Engineer: The target is a flavin reductase like domain-containing protein from Streptomycetaceae, and the site is a patch of strands and loops facing two helices of a 66-residue minibinder.

Target sequence: MTGTDTQLFRQVAGRFATGVTVVTTRAADGPFGMTANSFATVSLDPRLVLVCIGERARIREHLLDTGSFAVTVLSSGQQATARRFADPSRPSGTAAFADDAWAPGPVTGNPVLLDGAGWFDCAVRDIHPAGDHSIVVGEVRALSLLPAEQPLIFAGGGFLPAPRPTLEVPA

Starting binder: MSEEEEREALKQELLEVIDKYWKKVEKNPDDEKAFEILKAALKFLAIEGSDPESQKFARERLKELQ

Co-folded model of the target and the binder:
């Protein structure tokens, strides 16, 4: 009975196209990352974002401990990266990042993936339980664009081609 | 560790990433992935947390890599 409602929920949710992110935090025992498409910007003043993290996800405990995270907006060339950080059997710690170029966020030190489209370096402001997930609200301490301009798009349970650029704008 | 010491340590980590990929590109100019990563790391240095000389250096190098 529950499988039918869950499947329909996912199908309807999949009609809402999103970007894709990797959420990271760096604890004393190493870095952790997880793919998330449940990211949103929340506020311009103060600058807030949110991400929804499953209650059983290991990164949740690390976020409580570290009080900080980074979000990398993935670029269209990062499908394999997105799959790797979504895989529940992925290695933990530094081994999870072995195939990635990353730099520490300038305020929190949390990993930013350098082949992404942009990033947010955040302090955890609040964590709200919401069913089988938590809404993690982050205050953005630093952010920037990266050179890859085309975002990775997710809809219908799959990745889509990069959007066509460029509407001509009247001068 | 003080906030200033932490920022300096983070900058040193970034400089190590830049040095690593600079050397990779010099040794193998056809390594397109290393080239793009080097550009991204320089962009990071040009914008965030760095002293003005480092930011200027990074911006100049980015123009040369275009």
């Amino acid at each position: 009975m529950t499988g039918t409602d869950t499947q329909l929920f996912r199908q309807v949710a999949g009609r809402f196209a999103t970007g894709v992110t990797v959420v990271t935090t760096r604890a004393a025992d190493g870095p952790f990352g997880m793919t998330a498409n449940s990211f949103a910007t929340v506020s311009l003043d103060p600058r807030l974002v949110l991400v929804c993290i499953g209650e059983r996800a290991r990164i949740r405990e690390h976020l409580l401990d570290t009080g900080s995270f980074a979000v990398t907006v993935l670029s269209s060339g990062q499908q394999a990266t997105a799959r790797r950080f979504a895989d529940p059997s992925r290695p933990s710690g530094t081994a999870a990042f072995a195939d990635d170029a990353w730099a520490p966020g300038p305020v929190t030190g949390n990993p930013v993936l350098l082949d992404g489209a942009g990033w947010f370096d955040c302090a955890v402001r609040d964590i709200h339980p919401a069913g089988d997930h938590s809404i993690v609200v982050g205050e953005v301490r630093a952010l920037s664009l990266l050179p890859a301009e085309q975002p990775l798009i997710f809809a219908g349970g799959g990745f889509l081609p990069a959007p066509r650029p460029t509407l001509e704008v009247p001068a | 560790m003080s906030e200033e010491e932490e920022r300096e340590a983070l900058k040193q980590e970034l400089l190590e990433v830049i040095d690593k990929y600079w050397k990779k590109v010099e040794k193998n100019p056809d390594d397109e992935k290393a080239f793009e990563i080097l550009k991204a790391a320089l962009k990071f240095l040009a914008i965030e947390g760095s002293d003005p000389e480092s930011q200027k250096f990074a911006r100049e190098r980015l123009k040369e890599l275009q």

Analyst: Structures and outcomes here are all computed, with no experiment behind them. On binder helix 1, L10 rests against target P104 and G109, E13 forms a salt bridge with target R26, and Y21 meets target A101. On helix 2, I37, A40 and F44 gather around target L114.

Engineer: Does the binder's E48->H variant show enhanced affinity over the start?

Analyst: No, predicted affinity is comparable. On helix 2, glutamate lies against target P106. Histidine keeps that contact and also reaches target W119, to no evident benefit, so the start remains the best design so far.

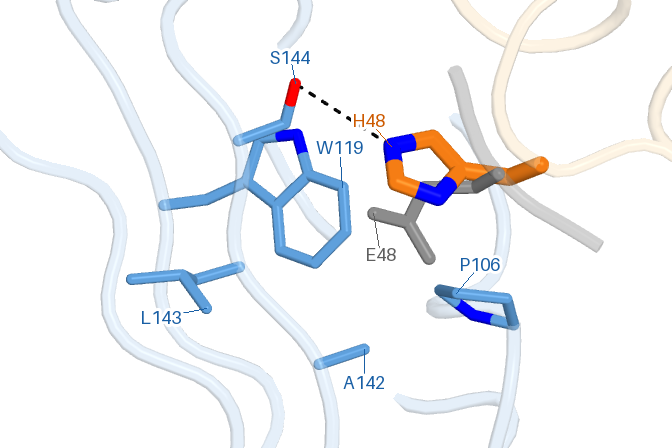
E48->H, with the old side chain gray, the new one orange, and target residues including P106 and W119 blue. Here and below, any dashes link polar atoms that lie close in one sampled model; some don't hold up in repeat predictions, and the text doesn't count them.

Engineer: If the K33->E variant were built, would it beat the start?

Analyst: Probably not; it is expected to fall far short. K33 on helix 2 has no lasting target contact, yet the variant cannot be placed reliably. Contacts do not explain this, though repulsion from nearby target D99 and D115 might.

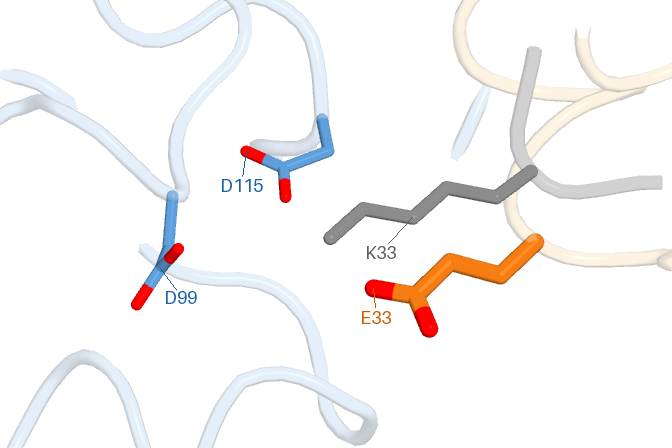
K33->E with target D99 and D115.

Engineer: Good or bad for binding: E13->F?

Analyst: Very bad, by prediction. Glutamate pairs with target R26 and touches P104, whereas the variant has no dependable binding position. Phenylalanine cannot form a salt bridge, which is the likely cause.

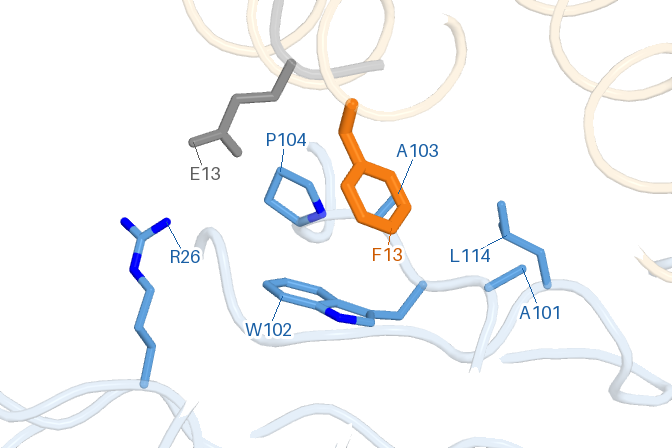
E13->F with target R26, W102 and P104.

Engineer: Is V17->L a favourable substitution?

Analyst: No, it is modelled as unfavourable. V17 on helix 1 only grazes target W102 and L114, and with leucine the docking becomes uncertain. There may be little room for a longer side chain.

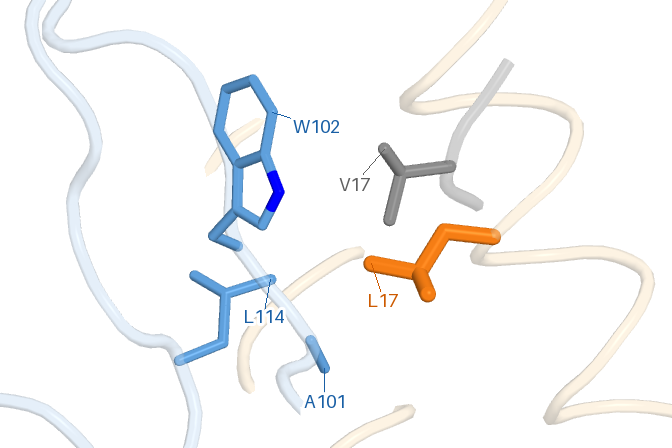
V17->L with target A101, W102 and L114.

Engineer: Does E13->Y make this a weaker binder?

Analyst: Yes, much weaker in the prediction. Glutamate's contacts with target R26 and P104 give way to an unresolved interface. Tyrosine's hydroxyl apparently cannot stand in for a negative charge.

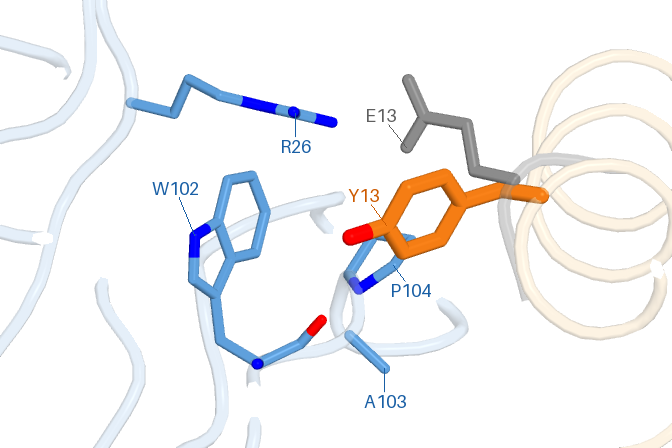
E13->Y, laid onto the earlier design's pose, with target R26 and P104.

Engineer: How do L14->Y, E36->R and E48->H together affect recognition of the target?

Analyst: Predicted recognition improves, making this the best design so far. On helix 1, L14 only brushes target A103, while tyrosine lies against A103 and P104 and hydrogen-bonds to the P104 backbone. On helix 2, E36 has no steady partner, while arginine forms a salt bridge with target D115 and meets P147 and A148. Histidine retains the contact with target P106.

Elsewhere, binder I37 gains target D115 and binder L10 loses target G109. Tyrosine and arginine look like the contributors, but neither is isolated here. All three substitutions carry forward.

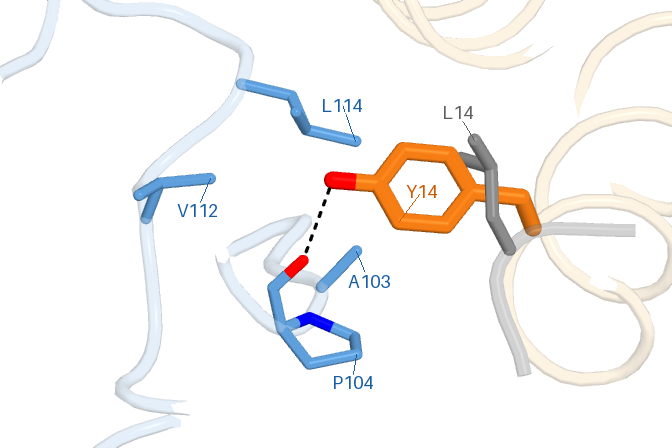
L14->Y with target A103, P104, V112 and L114.

Engineer: Does I37->L enhance affinity over that design?

Analyst: No, predicted affinity is greatly diminished. Isoleucine fits against target A101, L114 and D115, and the leucine variant finds no convincing placement. The two are the same size, so the position of the branch probably matters.

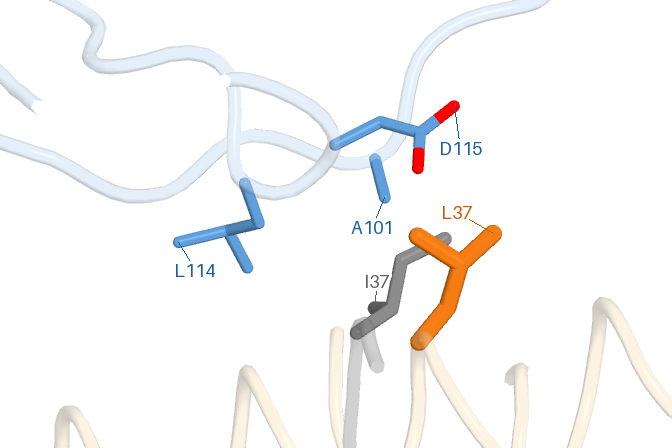
I37->L with target A101, L114 and D115.

Engineer: Would an L10->A variant beat the best design so far?

Analyst: Most likely yes, by prediction, and it carries forward. Leucine presses on target P104, which alanine hardly reaches, while binder Y14 gains contact with target L114. A smaller neighbour may let the tyrosine settle more comfortably.

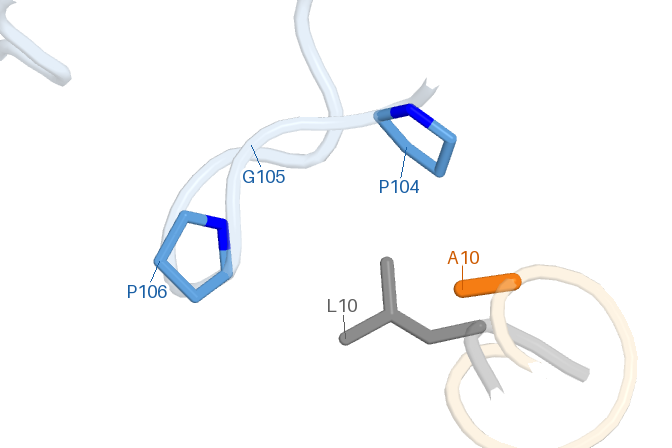
L10->A with target P104, G105 and P106.

Engineer: Good or bad for binding: E13->W, V17->F and K43->Y together?

Analyst: Very bad, as modelled. Beforehand, E13 pairs with target R26, V17 skims target W102 and L114, and K43 on helix 2 skims target S144 and L145. Afterwards no reliable complex emerges. Lost charge and added bulk are both plausible causes, but the blame cannot be apportioned.

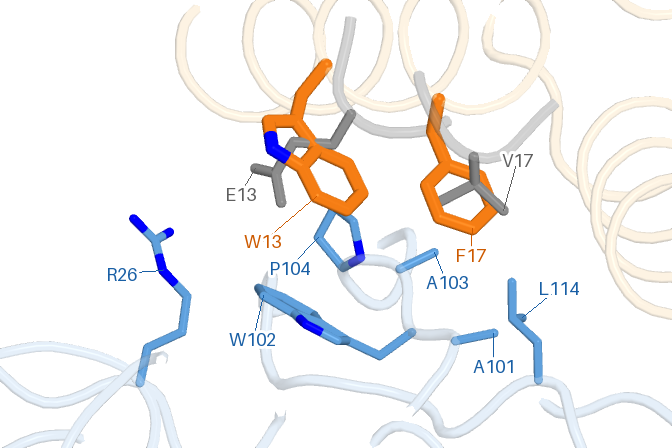
E13->W and V17->F with target R26, W102, P104 and L114.

Engineer: Is F44->L favourable for binding?

Analyst: Yes, strongly favourable in the prediction, so it carries forward. Phenylalanine at this stage touches target G105, P106 and W119, and leucine keeps only W119. Binder K43 gains a hydrogen bond to target S144, while binder Y14 loses target L114 and binder A40 loses target P147. Perhaps the smaller hydrophobic side chain lets helix 2 seat better, despite covering less surface.

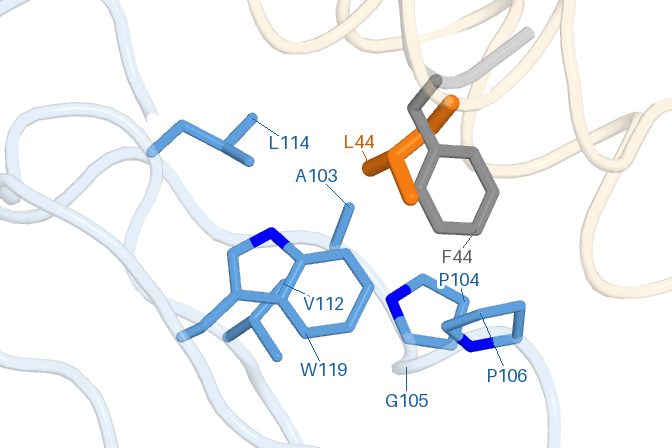
F44->L with target G105, P106 and W119.

Engineer: Does Y21->R weaken binding?

Analyst: Yes, predicted binding is far weaker. Tyrosine covers target A101, and with arginine the binder's position is unclear. A ring probably suits that small nonpolar surface better than a flexible, charged chain.

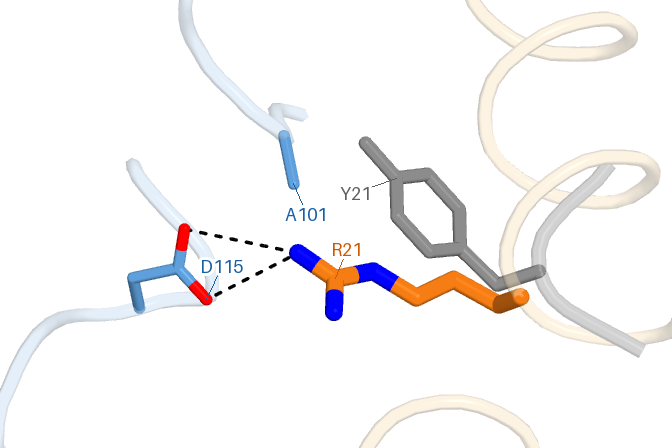
Y21->R with target A101 and D115.

Engineer: What does A40->V do to recognition?

Analyst: Computed recognition suffers badly. Alanine sits against target L114, and valine adds L146 and P147. However, binder R36 loses target D115, P147 and A148, and binder K33 takes over the salt bridge. The extra bulk seems to displace the arginine, costing more than it gains.

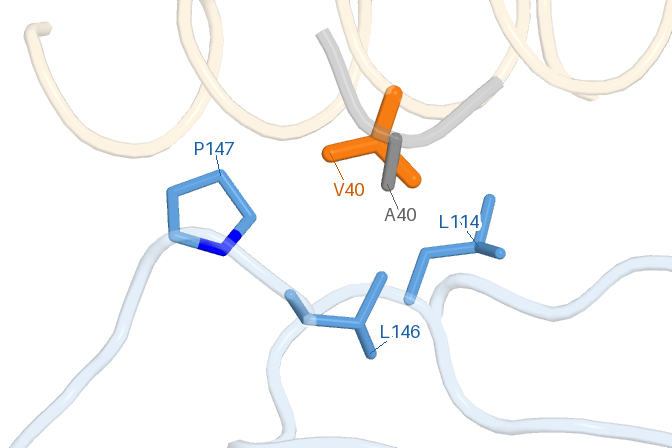
A40->V with target L114, L146 and P147.

Engineer: Does combining Y14->L, Y21->I and A40->F enhance affinity?

Analyst: No, predicted affinity drops sharply. Leucine keeps target P104 but loses A103 and the backbone hydrogen bond, and isoleucine loses target A101. Phenylalanine extends beyond target L114 to A103, V112 and L146.

The binder shifts: its E3 pairs with target R141 and its E6 meets target T108, while its K33 leaves target D115 and its R36 leaves target P147 and A148. The new contacts apparently fail to compensate, though no single substitution can be blamed.

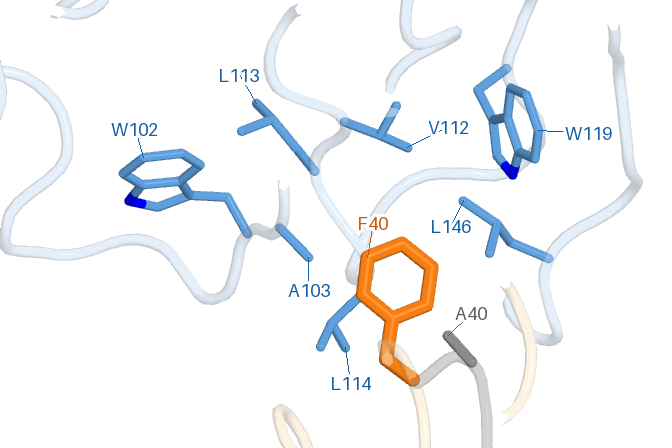
A40->F with target A103, V112, L114 and L146.

Engineer: If built, would R36->V beat the best design so far?

Analyst: Probably not; it is predicted to fall short. Valine keeps target P147 but gives up A148 and the salt bridge to D115. Binder K33 pairs with that aspartate instead, seemingly an inadequate replacement.

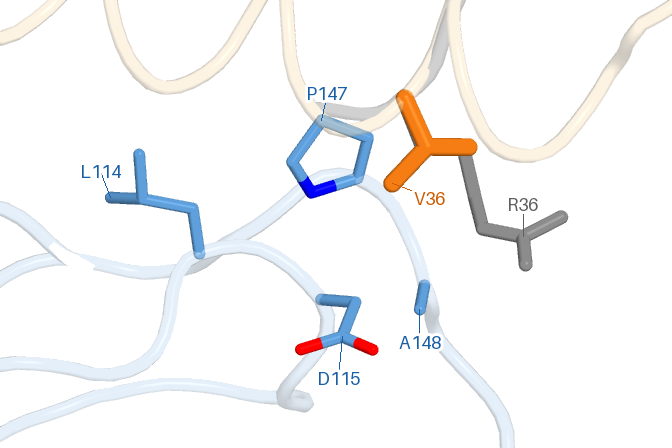
R36->V with target D115, P147 and A148.

Engineer: Good or bad for binding: R36->Y?

Analyst: Bad, by prediction. Tyrosine preserves contact with both target P147 and A148, while the salt bridge to target D115 again passes to binder K33. This suggests that arginine's charge matters beyond the surface it covers.

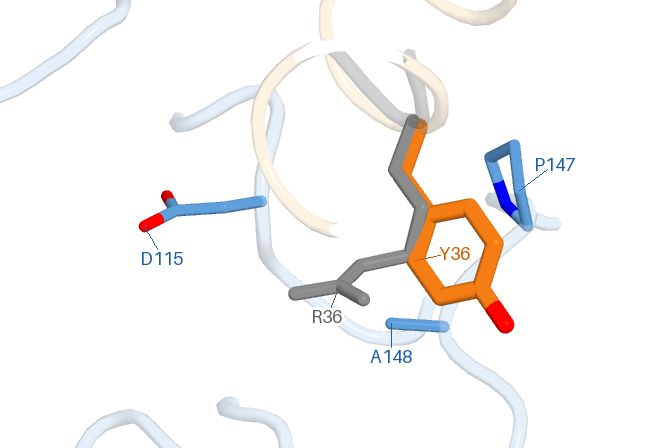
R36->Y with target D115, P147 and A148.

Engineer: Is Y14->E a favourable substitution?

Analyst: No, it is modelled as highly unfavourable. Tyrosine's packing against target A103 and P104 and its backbone hydrogen bond shrink to a faint touch on P104. Binder L44 gains target P106, but binder K43 loses its bond to target S144. A short, charged side chain seems poorly matched to this alanine and proline surface.

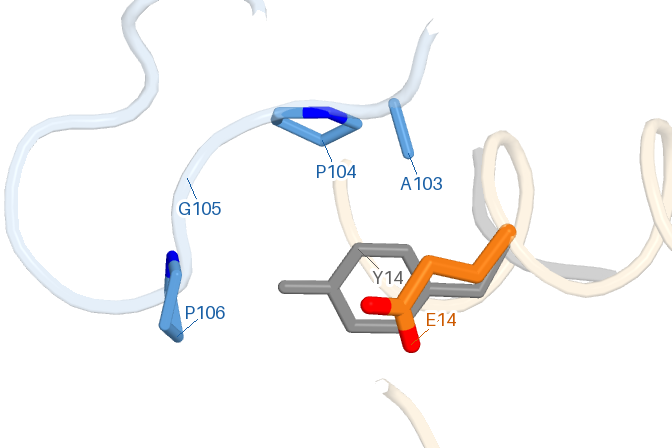
Y14->E with target A103, P104, G105 and P106.

Engineer: Do E13->D, R36->Y and H48->I together make a weaker binder?

Analyst: Yes, a far weaker one is predicted. The original residues form salt bridges with target R26 and D115 and touch P106, whereas the variant has no trustworthy docking. R36->Y is already unfavourable alone, and the shorter aspartate may struggle to reach target R26, but the effects are not separated.

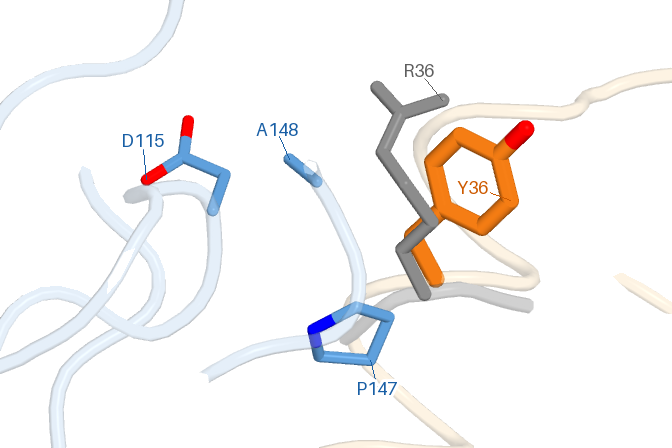
R36->Y in the combined variant, with target D115, P147 and A148.

Engineer: Which design is best overall?

Analyst: The one carrying L10->A, L14->Y, E36->R, F44->L and E48->H. It is predicted to bind far better than the start, with a confidently modelled interface.

Its sequence: MSEEEEREAAKQEYLEVIDKYWKKVEKNPDDEKAFRILKAALKLLAIHGSDPESQKFARERLKELQ

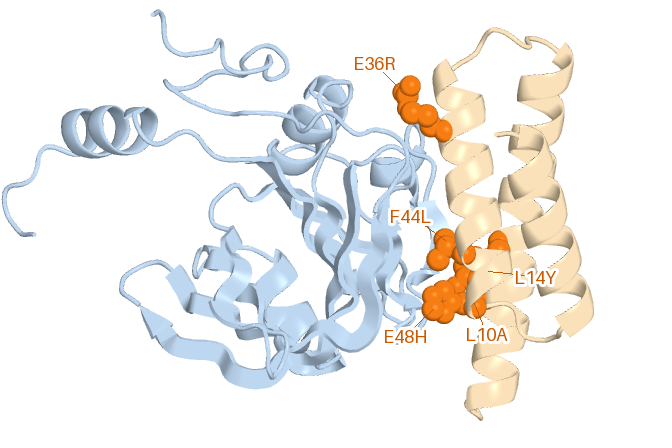
The final complex, with the target pale blue, the binder pale orange, and side chains that differ from the start as orange spheres.

Engineer: What does this target want from a binder?

Analyst: The predictions favour a closely fitted hydrophobic centre flanked by salt bridges. On binder helix 1, that means glutamate at 13 for target R26, tyrosine at 14 for target A103 and P104, including the backbone, and tyrosine at 21 over target A101.

On helix 2, they favour arginine at 36 for target D115, isoleucine at 37 and alanine at 40 against target L114, and leucine at 44 against target W119. Binder K33 lies against target D115, and binder K43 hydrogen-bonds to target S144 and the L145 backbone. Glutamate and histidine look equivalent at binder position 48.

They disfavour aromatics at binder position 13, glutamate at 14 or 33, arginine at 21, uncharged replacements at 36, leucine at 37, and extra bulk at 17 or 40. At 10 and 44, smaller side chains fare better, so fit appears to count for more than added contact.